An isoleucine projecting from a helix of the bacterial small ribosomal subunit protein uS5 marked the site covered by the starting nanobody, among nonpolar and charged residues on neighbouring strands. All structures and binding outcomes described here were computed rather than measured.

Target sequence: MQRQQRGQRDRNRDREQESNEIESVVNIRRVAKTVAGGRRFTFNALMVVGDGDGRVGMGQGRAGEVPDAIRKGSSNAKRNMISVPRNGTTIPQQIVSKYDGAKVLLKPAAPGTGVRAGAAVRAVIEAAGIKDILTKSLGSANHTNIVRATLKGLQQMRALPERNPKGNSASKDEAPKDETLGDQTSDASQEEAQ

Starting nanobody sequence: QVKLQESGGGLVQPGESLTLSCAVSVRLSSVLWHGWYRQAPGKQREMVASITRLGQPLYLDSVKGRFTVSRDNTKNTVKLQMNSLKPEDTAIYYCNALTLEGGKRTFYWGQGTQVTVSS

Computed backbone of the complex, before any changes:
């Protein structure tokens, strides 16, 4: 039984809490353990945490009570945050990602599509701040491996290349070395454009 | 301050059904997890069912297939549908919720509602 007192006090401090505002409990499993005197239960909580703005992590926690398992899993997830690429409200490219039997398809989607995902994938997508995506789970239904496959796929995507000034620039960014090009034609290609 | 209020308990015959509801005073989107617990006379409190914010349920083995937990985000309620009730299900049923506000996790309990299945 938990002590139920609303937060403790003072609520304006701990800035760290402000930077990790999204937590999801993806799944909780009850694990029976045989001990002298009968059986006891522990819980395993699979957590996904994120800032809603491109950083997301996962972790598991195990404890005799669900709130403690959640707390431990959240702490573990915060230690394992990664940055994932995005393209506006969606992801930059389609990918199929695999982890240990799980196989997840992630596809970009137009604004307004929403998140089309089962719970495990959705937890990752929403914590990362992706608003529009199509997904499909194609392999094992193990929630942990699905979350890992999703994170792996997101991390493997190329960020959208926004280098730069598609404008003209070629001659601009080579700042020091390239006045030869003032004129572009120079067939110069990328070494210049660039 | 989050408040939880259970309703829907009562006295029924074996084999009948009840639906428990838990009204939650905040938007369910701020609640990470809801649990339904029960405590029979002389026994320890046990978790019967839970549901995550994304809808993933967990059930005690002895109620799987008979009980269903669900969330209604538009009415800010969590429900426990209890079918095929047995005398062994007689207990006080409690709703609880785990919230995250400002990074702080807080756990709230309702007052409980009695369910009695006559033998």
């Amino acid at each position: 039984m938990q002590r139920q007192q609303r937060g403790q006090r003072d609520r304006n401090r701990d800035r760290e809490q402000e930077s990790n505002e999204i937590e999801s409990v993806v799944n909780i499993r009850r694990v029976a353990k045989t001990v002298a005197g009968g059986r006891r239960f522990t819980f395993n909580a699979l957590m996904v945490v994120g800032d809603g703005d491109g950083r997301v992590g996962m972790g598991q926690g195990r404890a005799g009570e669900v709130p403690d398992a959640i707390r431990k899993g959240s702490s573990n997830a915060k230690r394992n945050m990664i940055s994932v690429p995005r393209n506006g409200t969606t992801i930059p490219q389609q990918i199929v990602s695999k982890y240990d039997g799980a196989k997840v398809l992630l596809k970009p989607a137009a604004p307004g599509t929403g998140v089309r995902a089962g719970a495990a994938v959705r937890a990752v997508i929403e914590a990362a701040g992706i608003k529009d995506i199509l997904t499909k789970s194609l392999g094992s239904a193990n929630h942990t491996n699905i979350v890992r496959a999703t994170l792996k796929g997101l991390q493997q995507m190329r960020a959208l290349p926004e280098r730069n000034p598609k404008g003209n620039s070629a001659s601009k960014d080579e700042a020091p070395k390239d006045e030869t090009l003032g004129d572009q034609t120079s067939d110069a290609s990328q070494e210049e454009a660039q | 301050q989050v408040k939880l209020q259970e309703s829907g308990g009562g006295l029924v015959q074996p084999g009948e059904s009840l639906t428990l509801s838990c009204a939650v005073s905040v938007r369910l989107s701020s609640v990470l997890w809801h649990g339904w617990y029960r405590q029979a006379p002389g026994k320890q409190r046990e978790m019967v069912a839970s549901i995550t914010r994304l809808g993933q349920p967990l059930y005690l083995d002895s109620v799987k297939g008979r009980f269903t937990v669900s969330r209604d985000n538009t009415k800010n309620t969590v429900k426990l549908q209890m079918n095929s009730l047995k005398p062994e299900d007689t207990a006080i049923y409690y709703c609880n919720a785990l919230t995250l506000e400002g990074g702080k996790r807080t756990f709230y309990w309702g007052q409980g509602t009695q369910v009695t299945v006559s033998s």

Residues were numbered sequentially along each chain, not by an antibody scheme. Each step mutated the current lead, the best design up to that point, and was compared with it.

Introducing L32K and L54Y into the binder raised its predicted affinity, and this variant became the current lead. In CDR2, Leu54 had rested against target Arg122 and Ala123. In a shifted pose, Tyr54 kept those contacts, reached target Ala119 and hydrogen-bonded to target Ser24 and Glu126. Lys32 in CDR1 only grazed target Glu23, which the leucine had contacted, so the tyrosine was the likelier contributor.

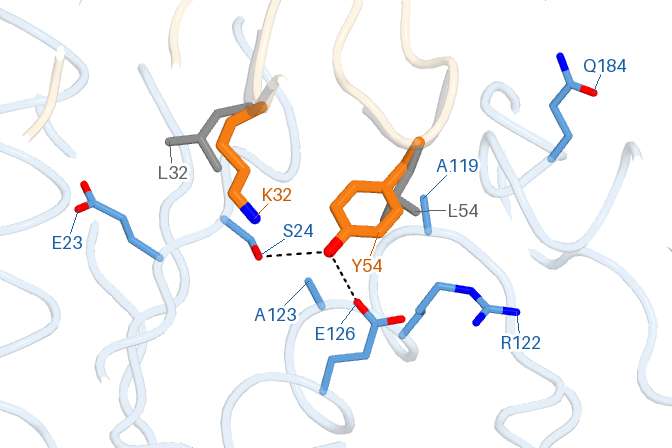
L54Y and L32K near target Glu23, Ser24 and Glu126, with the old binder laid onto the new pose (old side chains gray, new ones orange, target residues blue). Each close-up shows one of several predicted models, with close polar atoms joined by dashes; the text goes by what most predictions agree on, which may be fewer bonds.

The S29D, Y54V, R105K and F107Y variant was predicted to bind far worse and was discarded. No reliable pose emerged. Valine could not supply the ring or hydroxyl of binder Tyr54, but the CDR3 mutations may also have disturbed the salt bridge from Arg105 to target Glu23 or the contact of Phe107 with target Pro67.

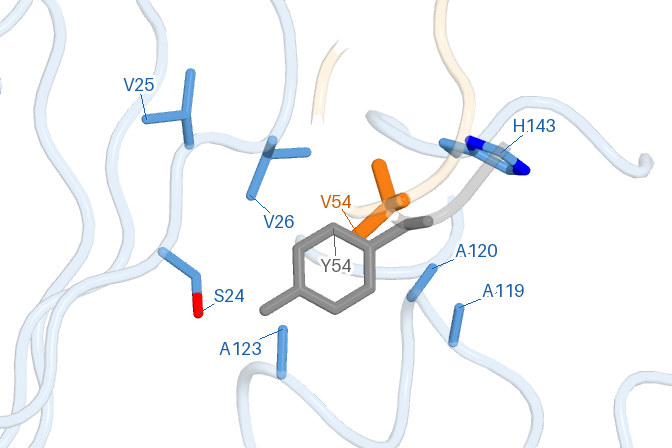
Y54V beside target Ser24, Ala119 and Ala123.

When the binder carried S29N and L98A, its predicted affinity held steady, and the current lead was retained. Position 29 in CDR1 had no lasting target contact in either form. In CDR3, Ala98 lost the leucine's contact with target Ile70, but binder Leu100 now reached that residue and may have compensated.

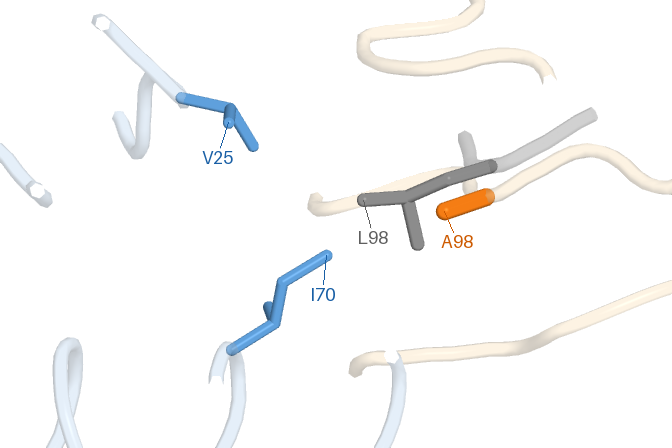
L98A beside target Val25 and Ile70.

Under T52S, G55R, Y59E and F107L, modelled binding was far worse, and none was kept. Binder Ser52 still met target Val25 and Leu107 still met target Pro67, while Arg55 and Glu59 in CDR2 found no stable partner. The pose moved, and binder Gln56 lost contact with target Ala119 and His143. The contacts did not single out a cause.

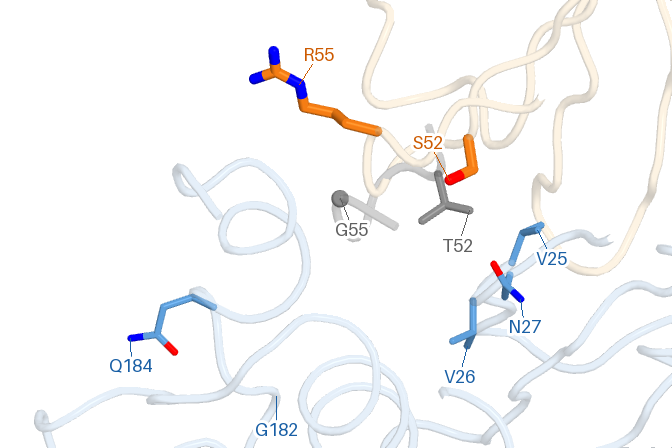
T52S and G55R near target Val25, Val26 and Asn27.

Introducing H34V and L98F raised the predicted affinity, and both were carried forward. Binder Leu98 had reached only target Ile70, whereas Phe98 spanned target Val25 and Ile70. The larger ring plausibly filled the nonpolar space between strand and helix. Position 34 in CDR1 made no stable target contact before or after, although an indirect contribution remained possible.

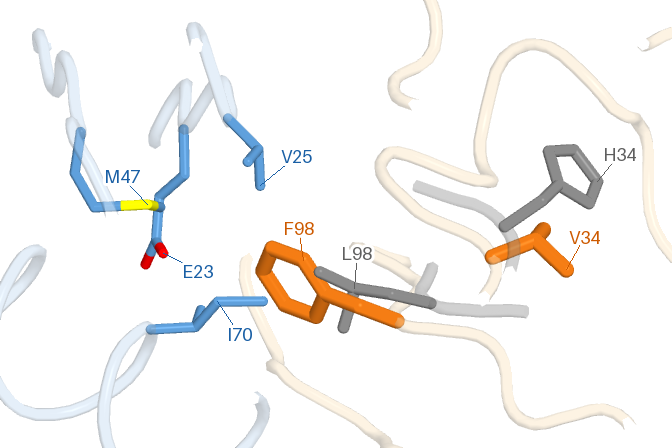
L98F and H34V near target Val25, Met47 and Ile70.

The R53E, Y54R, L100Y and R105L variant was expected to bind far worse and was dropped. It lost the salt bridges from binder Arg53 to target Glu126 and from binder Arg105 to target Glu23. Arg54 formed its own bridge to Glu126, but sat near the like charge of target Arg122 and left target Ala119 and Ala123. New hydrogen bonds from Tyr100 to target Glu21 and Lys78 apparently could not offset these changes.

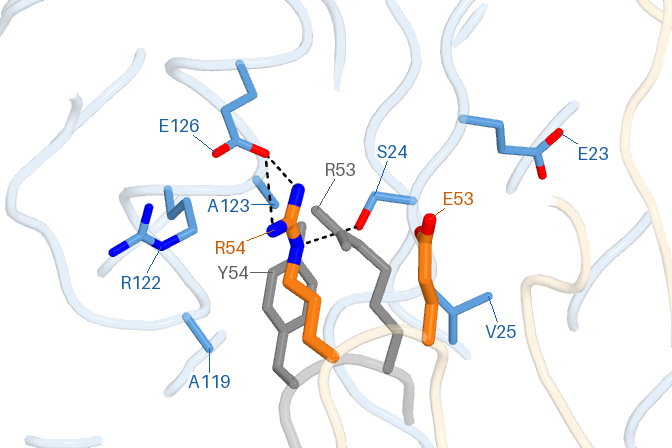
Y54R and R53E near target Ser24, Arg122 and Glu126.

With K32L, F98L, T99I and L100V in the binder, computed affinity stayed about level, and the current lead stood. Leu98 gave up target Val25, Val100 lost target Ile22 and Glu23, and Ile99 stayed out of contact. Leu32 regained its contact with target Glu23, which may have balanced the losses. In this combination, a ring at position 98 was dispensable.

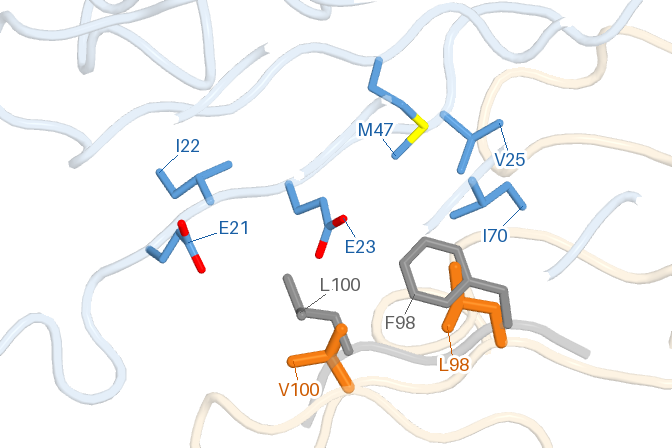
F98L and L100V near target Ile22, Glu23, Val25 and Ile70.

Under L100H and F107L, predicted binding was far worse, and the pair was rejected. Binder Phe107 had covered target Pro67, Ile70 and Arg71, but leucine reached only Pro67. His100 hydrogen-bonded to target Glu23 while losing target Ile22, and binder Trp33 and Phe98 both lost target Val25. Reduced nonpolar coverage was a likely cause, though neither mutation was tested alone.

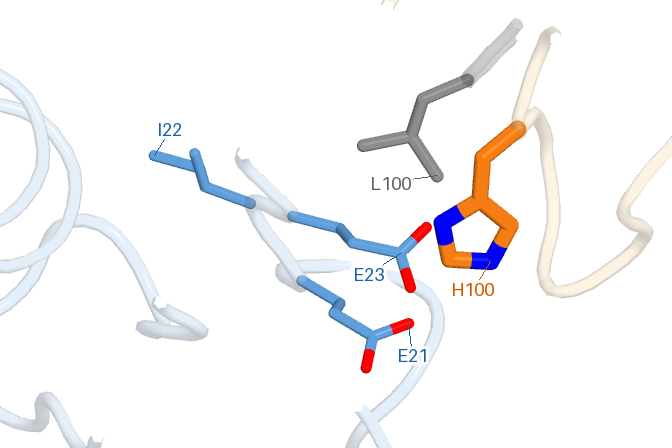
L100H beside target Glu21, Ile22 and Glu23.

Introducing F98I and G102P sharply lowered the predicted affinity, so neither was kept. Ile98 held target Ile70 but lost target Val25, and binder Leu100 lost target Ile22. Similar losses had been tolerated with leucine at position 98, so they were an incomplete explanation. Isoleucine's branching near the backbone, or a rigid proline at the edge of the interface, may have distorted CDR3.

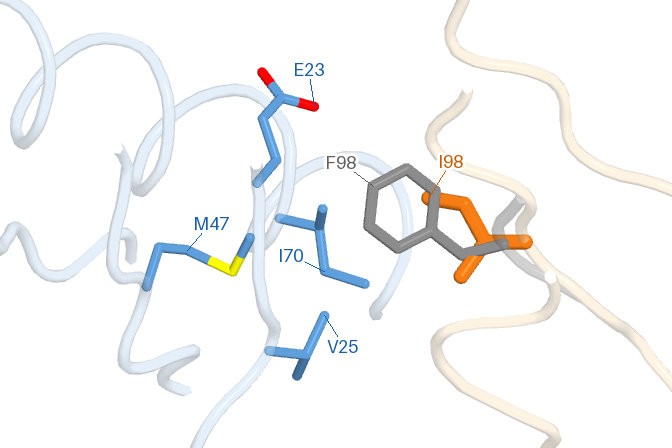
F98I beside target Val25 and Ile70.

The Y54M, L58E, G102S and F107I variant bound worse in the model and was set aside. Met54 preserved the contacts along the helix but lost the hydrogen bond to target Ser24. Glu58 in CDR2 gained a hydrogen bond to the backbone of target Arg30, yet lost target Phe43 and put a charge against the target's nonpolar Ile28. Ile107, like leucine before it, reached only target Pro67.

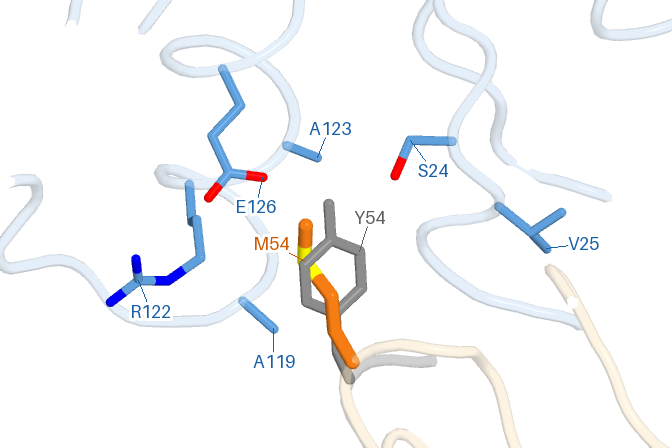
Y54M beside target Ser24, Ala119, Arg122 and Ala123.

When the binder carried E101I and G102N, its expected affinity was essentially unchanged, and the current lead remained. Position 101 had no lasting target contact as either residue, and position 102 only brushed the target loop around Ser19 before and after. This part of CDR3 seemed to contribute little directly.

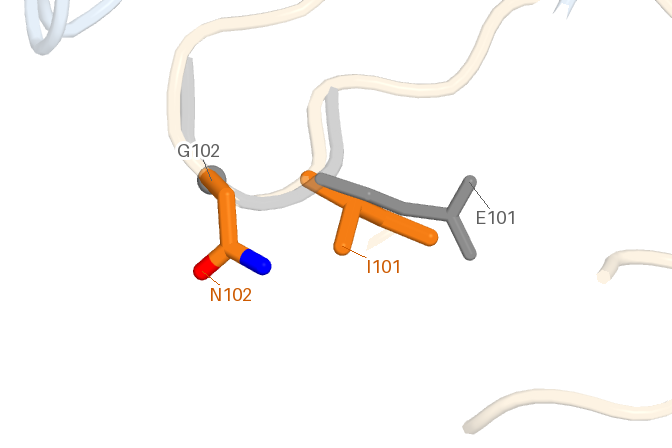
G102N and E101I, with the old binder laid onto the new pose and no target residue near enough to draw.

Under T52L, Q56L, F98R and F107R, computed binding was far worse, and the variant was discarded. It could not be placed reliably on the target. The binder's Phe98 and Phe107 had together covered target Val25, Pro67 and Ile70, where burying arginines would probably be costly, particularly beside target Arg71. Leu56 also lacked the amide that had hydrogen-bonded to target His143.

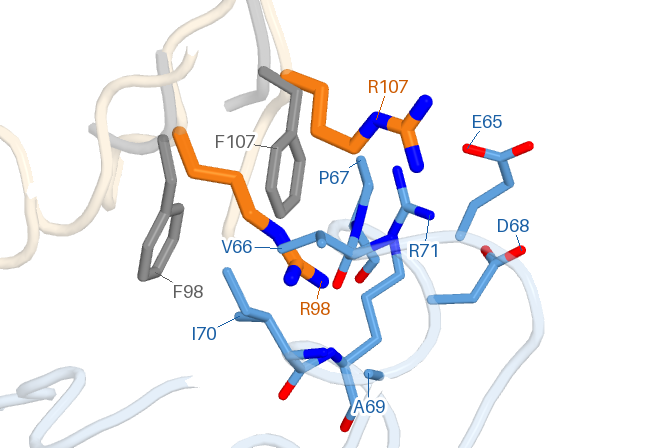
F107R and F98R laid onto the earlier design's pose, near target Pro67, Ile70 and Arg71.

Introducing T52R, Y54P, G103N and R105P greatly lowered the predicted affinity, and none was retained. Again no dependable pose was found. The prolines removed the side chains that had engaged target Ser24 and Glu23 and may have bent CDR2 and CDR3. Arg52 also placed a bulky, charged group where threonine had lain against target Val25.

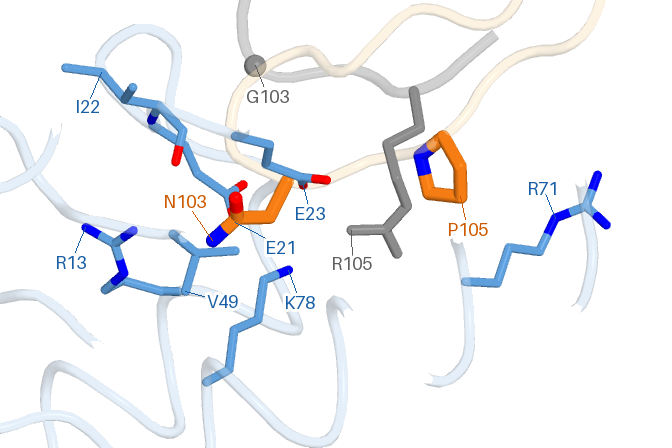
R105P and G103N laid onto the earlier design's pose, near target Glu21, Glu23 and Lys78.

The Q56N, L100V, G102N and T106G variant was predicted to bind better and became the current lead. The shorter Asn56 exchanged a hydrogen bond with target His143 for one with the backbone of target Val26. Target Arg30 lost its hydrogen bond to the backbone of binder Met47, but gained one to that of binder Tyr59 and a salt bridge to binder Asp61. In CDR3, Val100 kept target Glu23, Asn102 made no stable contact, and Gly106 skimmed target Asp14. Glycine's flexibility may have allowed the new backbone hydrogen bond between binder Arg105 and target Gln17, although no mutation was isolated.

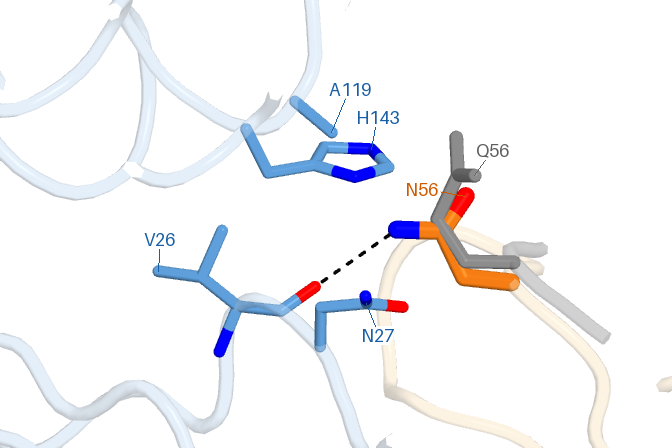
Q56N beside target Val26, Asn27 and His143.

With R53L, L58P, F98S and G103S in the binder, modelled affinity fell steeply, and the variant was rejected. Leu53 lost the salt bridge to target Glu126, Pro58 kept only a trace of contact with target Ile28, and Ser98 scarcely reached target Ile70. The recently gained bonds to target Val26 and Arg30 also disappeared. Ser103 still hydrogen-bonded to target Ser19, making the other mutations the likelier causes.

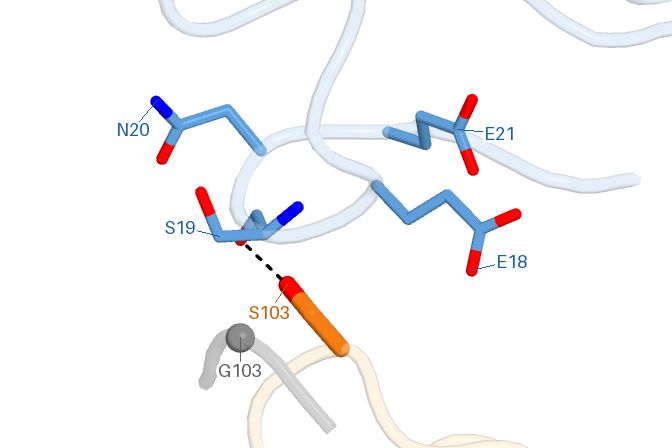
G103S beside target Glu18, Ser19 and Asn20.

Under Y54F and F98M, predicted binding was largely unaffected, and the current lead was kept. Phe54 lost the hydrogen bond to target Ser24 but lay against target Ser24, Ala119, Arg122 and Ala123, suggesting that the ring mattered more than the hydroxyl. The long, flexible Met98 covered target Glu23, Val25 and Ile70, as phenylalanine had.

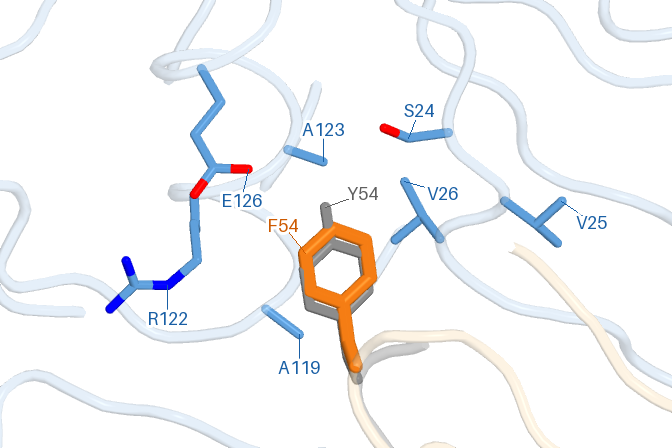
Y54F beside target Ser24, Ala119, Arg122 and Ala123.

Introducing W33V, Y59F, V100T and Y108H lowered the predicted affinity, and these were not carried forward. Trp33 in CDR1 had stretched from target Val25 and Ile28 on the strand to Val66 and Ile70 on the helix, whereas valine reached only the strand. Phe59 and His108 lost the hydrogen bonds to target Arg30 and Glu16, respectively, and Thr100 only grazed target Glu23. Any of these losses could have contributed.

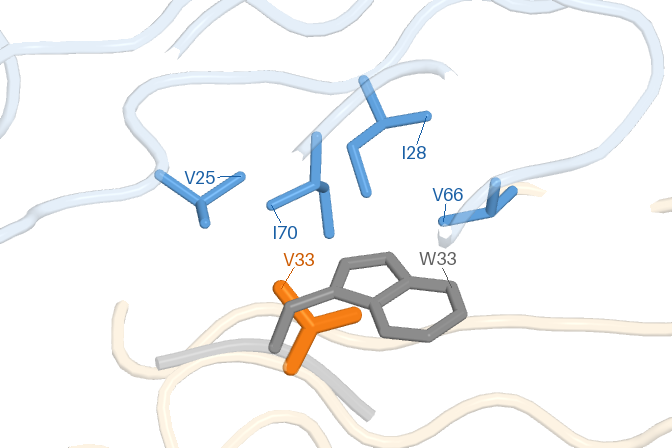
W33V beside target Val25, Ile28, Val66 and Ile70.

The best design overall carried L32K, H34V, L54Y, Q56N, L98F, L100V, G102N and T106G. It was predicted to bind far better than the starting nanobody, and its interface was modelled with confidence.

Final sequence: QVKLQESGGGLVQPGESLTLSCAVSVRLSSVKWVGWYRQAPGKQREMVASITRYGNPLYLDSVKGRFTVSRDNTKNTVKLQMNSLKPEDTAIYYCNAFTVENGKRGFYWGQGTQVTVSS

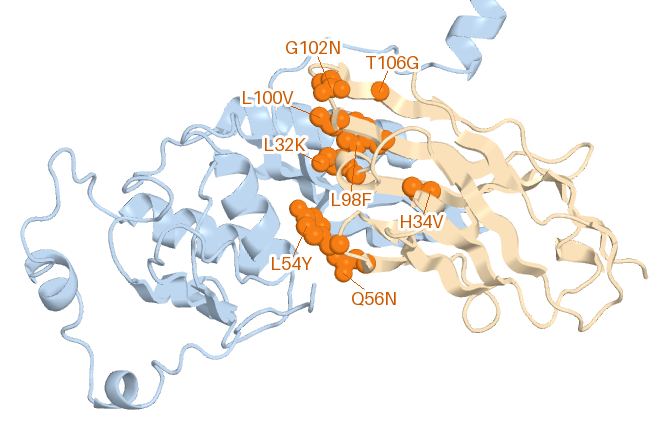
The final complex, with the target in pale blue, the binder in pale orange and the side chains that differ from the start as orange spheres.

Overall, the predictions favored large nonpolar side chains over the target patch formed by Val25, Ile28, Phe43, Val66, Pro67 and Ile70, although mutations always came in groups and individual roles were inferred. On the binder, this meant Trp33, Leu58, Phe107 and phenylalanine or methionine at position 98, where leucine and alanine were also tolerated in some combinations. An aromatic ring at binder position 54 suited target Ser24, Ala119 and Ala123.

Around that core, the predictions favored binder Arg53 and Arg105 opposite target Glu126 and Glu23, with polar links from binder Asn56 to target Val26 and from binder Tyr59 and Asp61 to target Arg30. Leucine or valine served at binder position 100, and glycine or asparagine at 102. They disfavored variants that replaced Phe107, shrank Trp33, put charges on the nonpolar patch, removed the salt-bridging arginines or introduced proline into CDR2 or CDR3.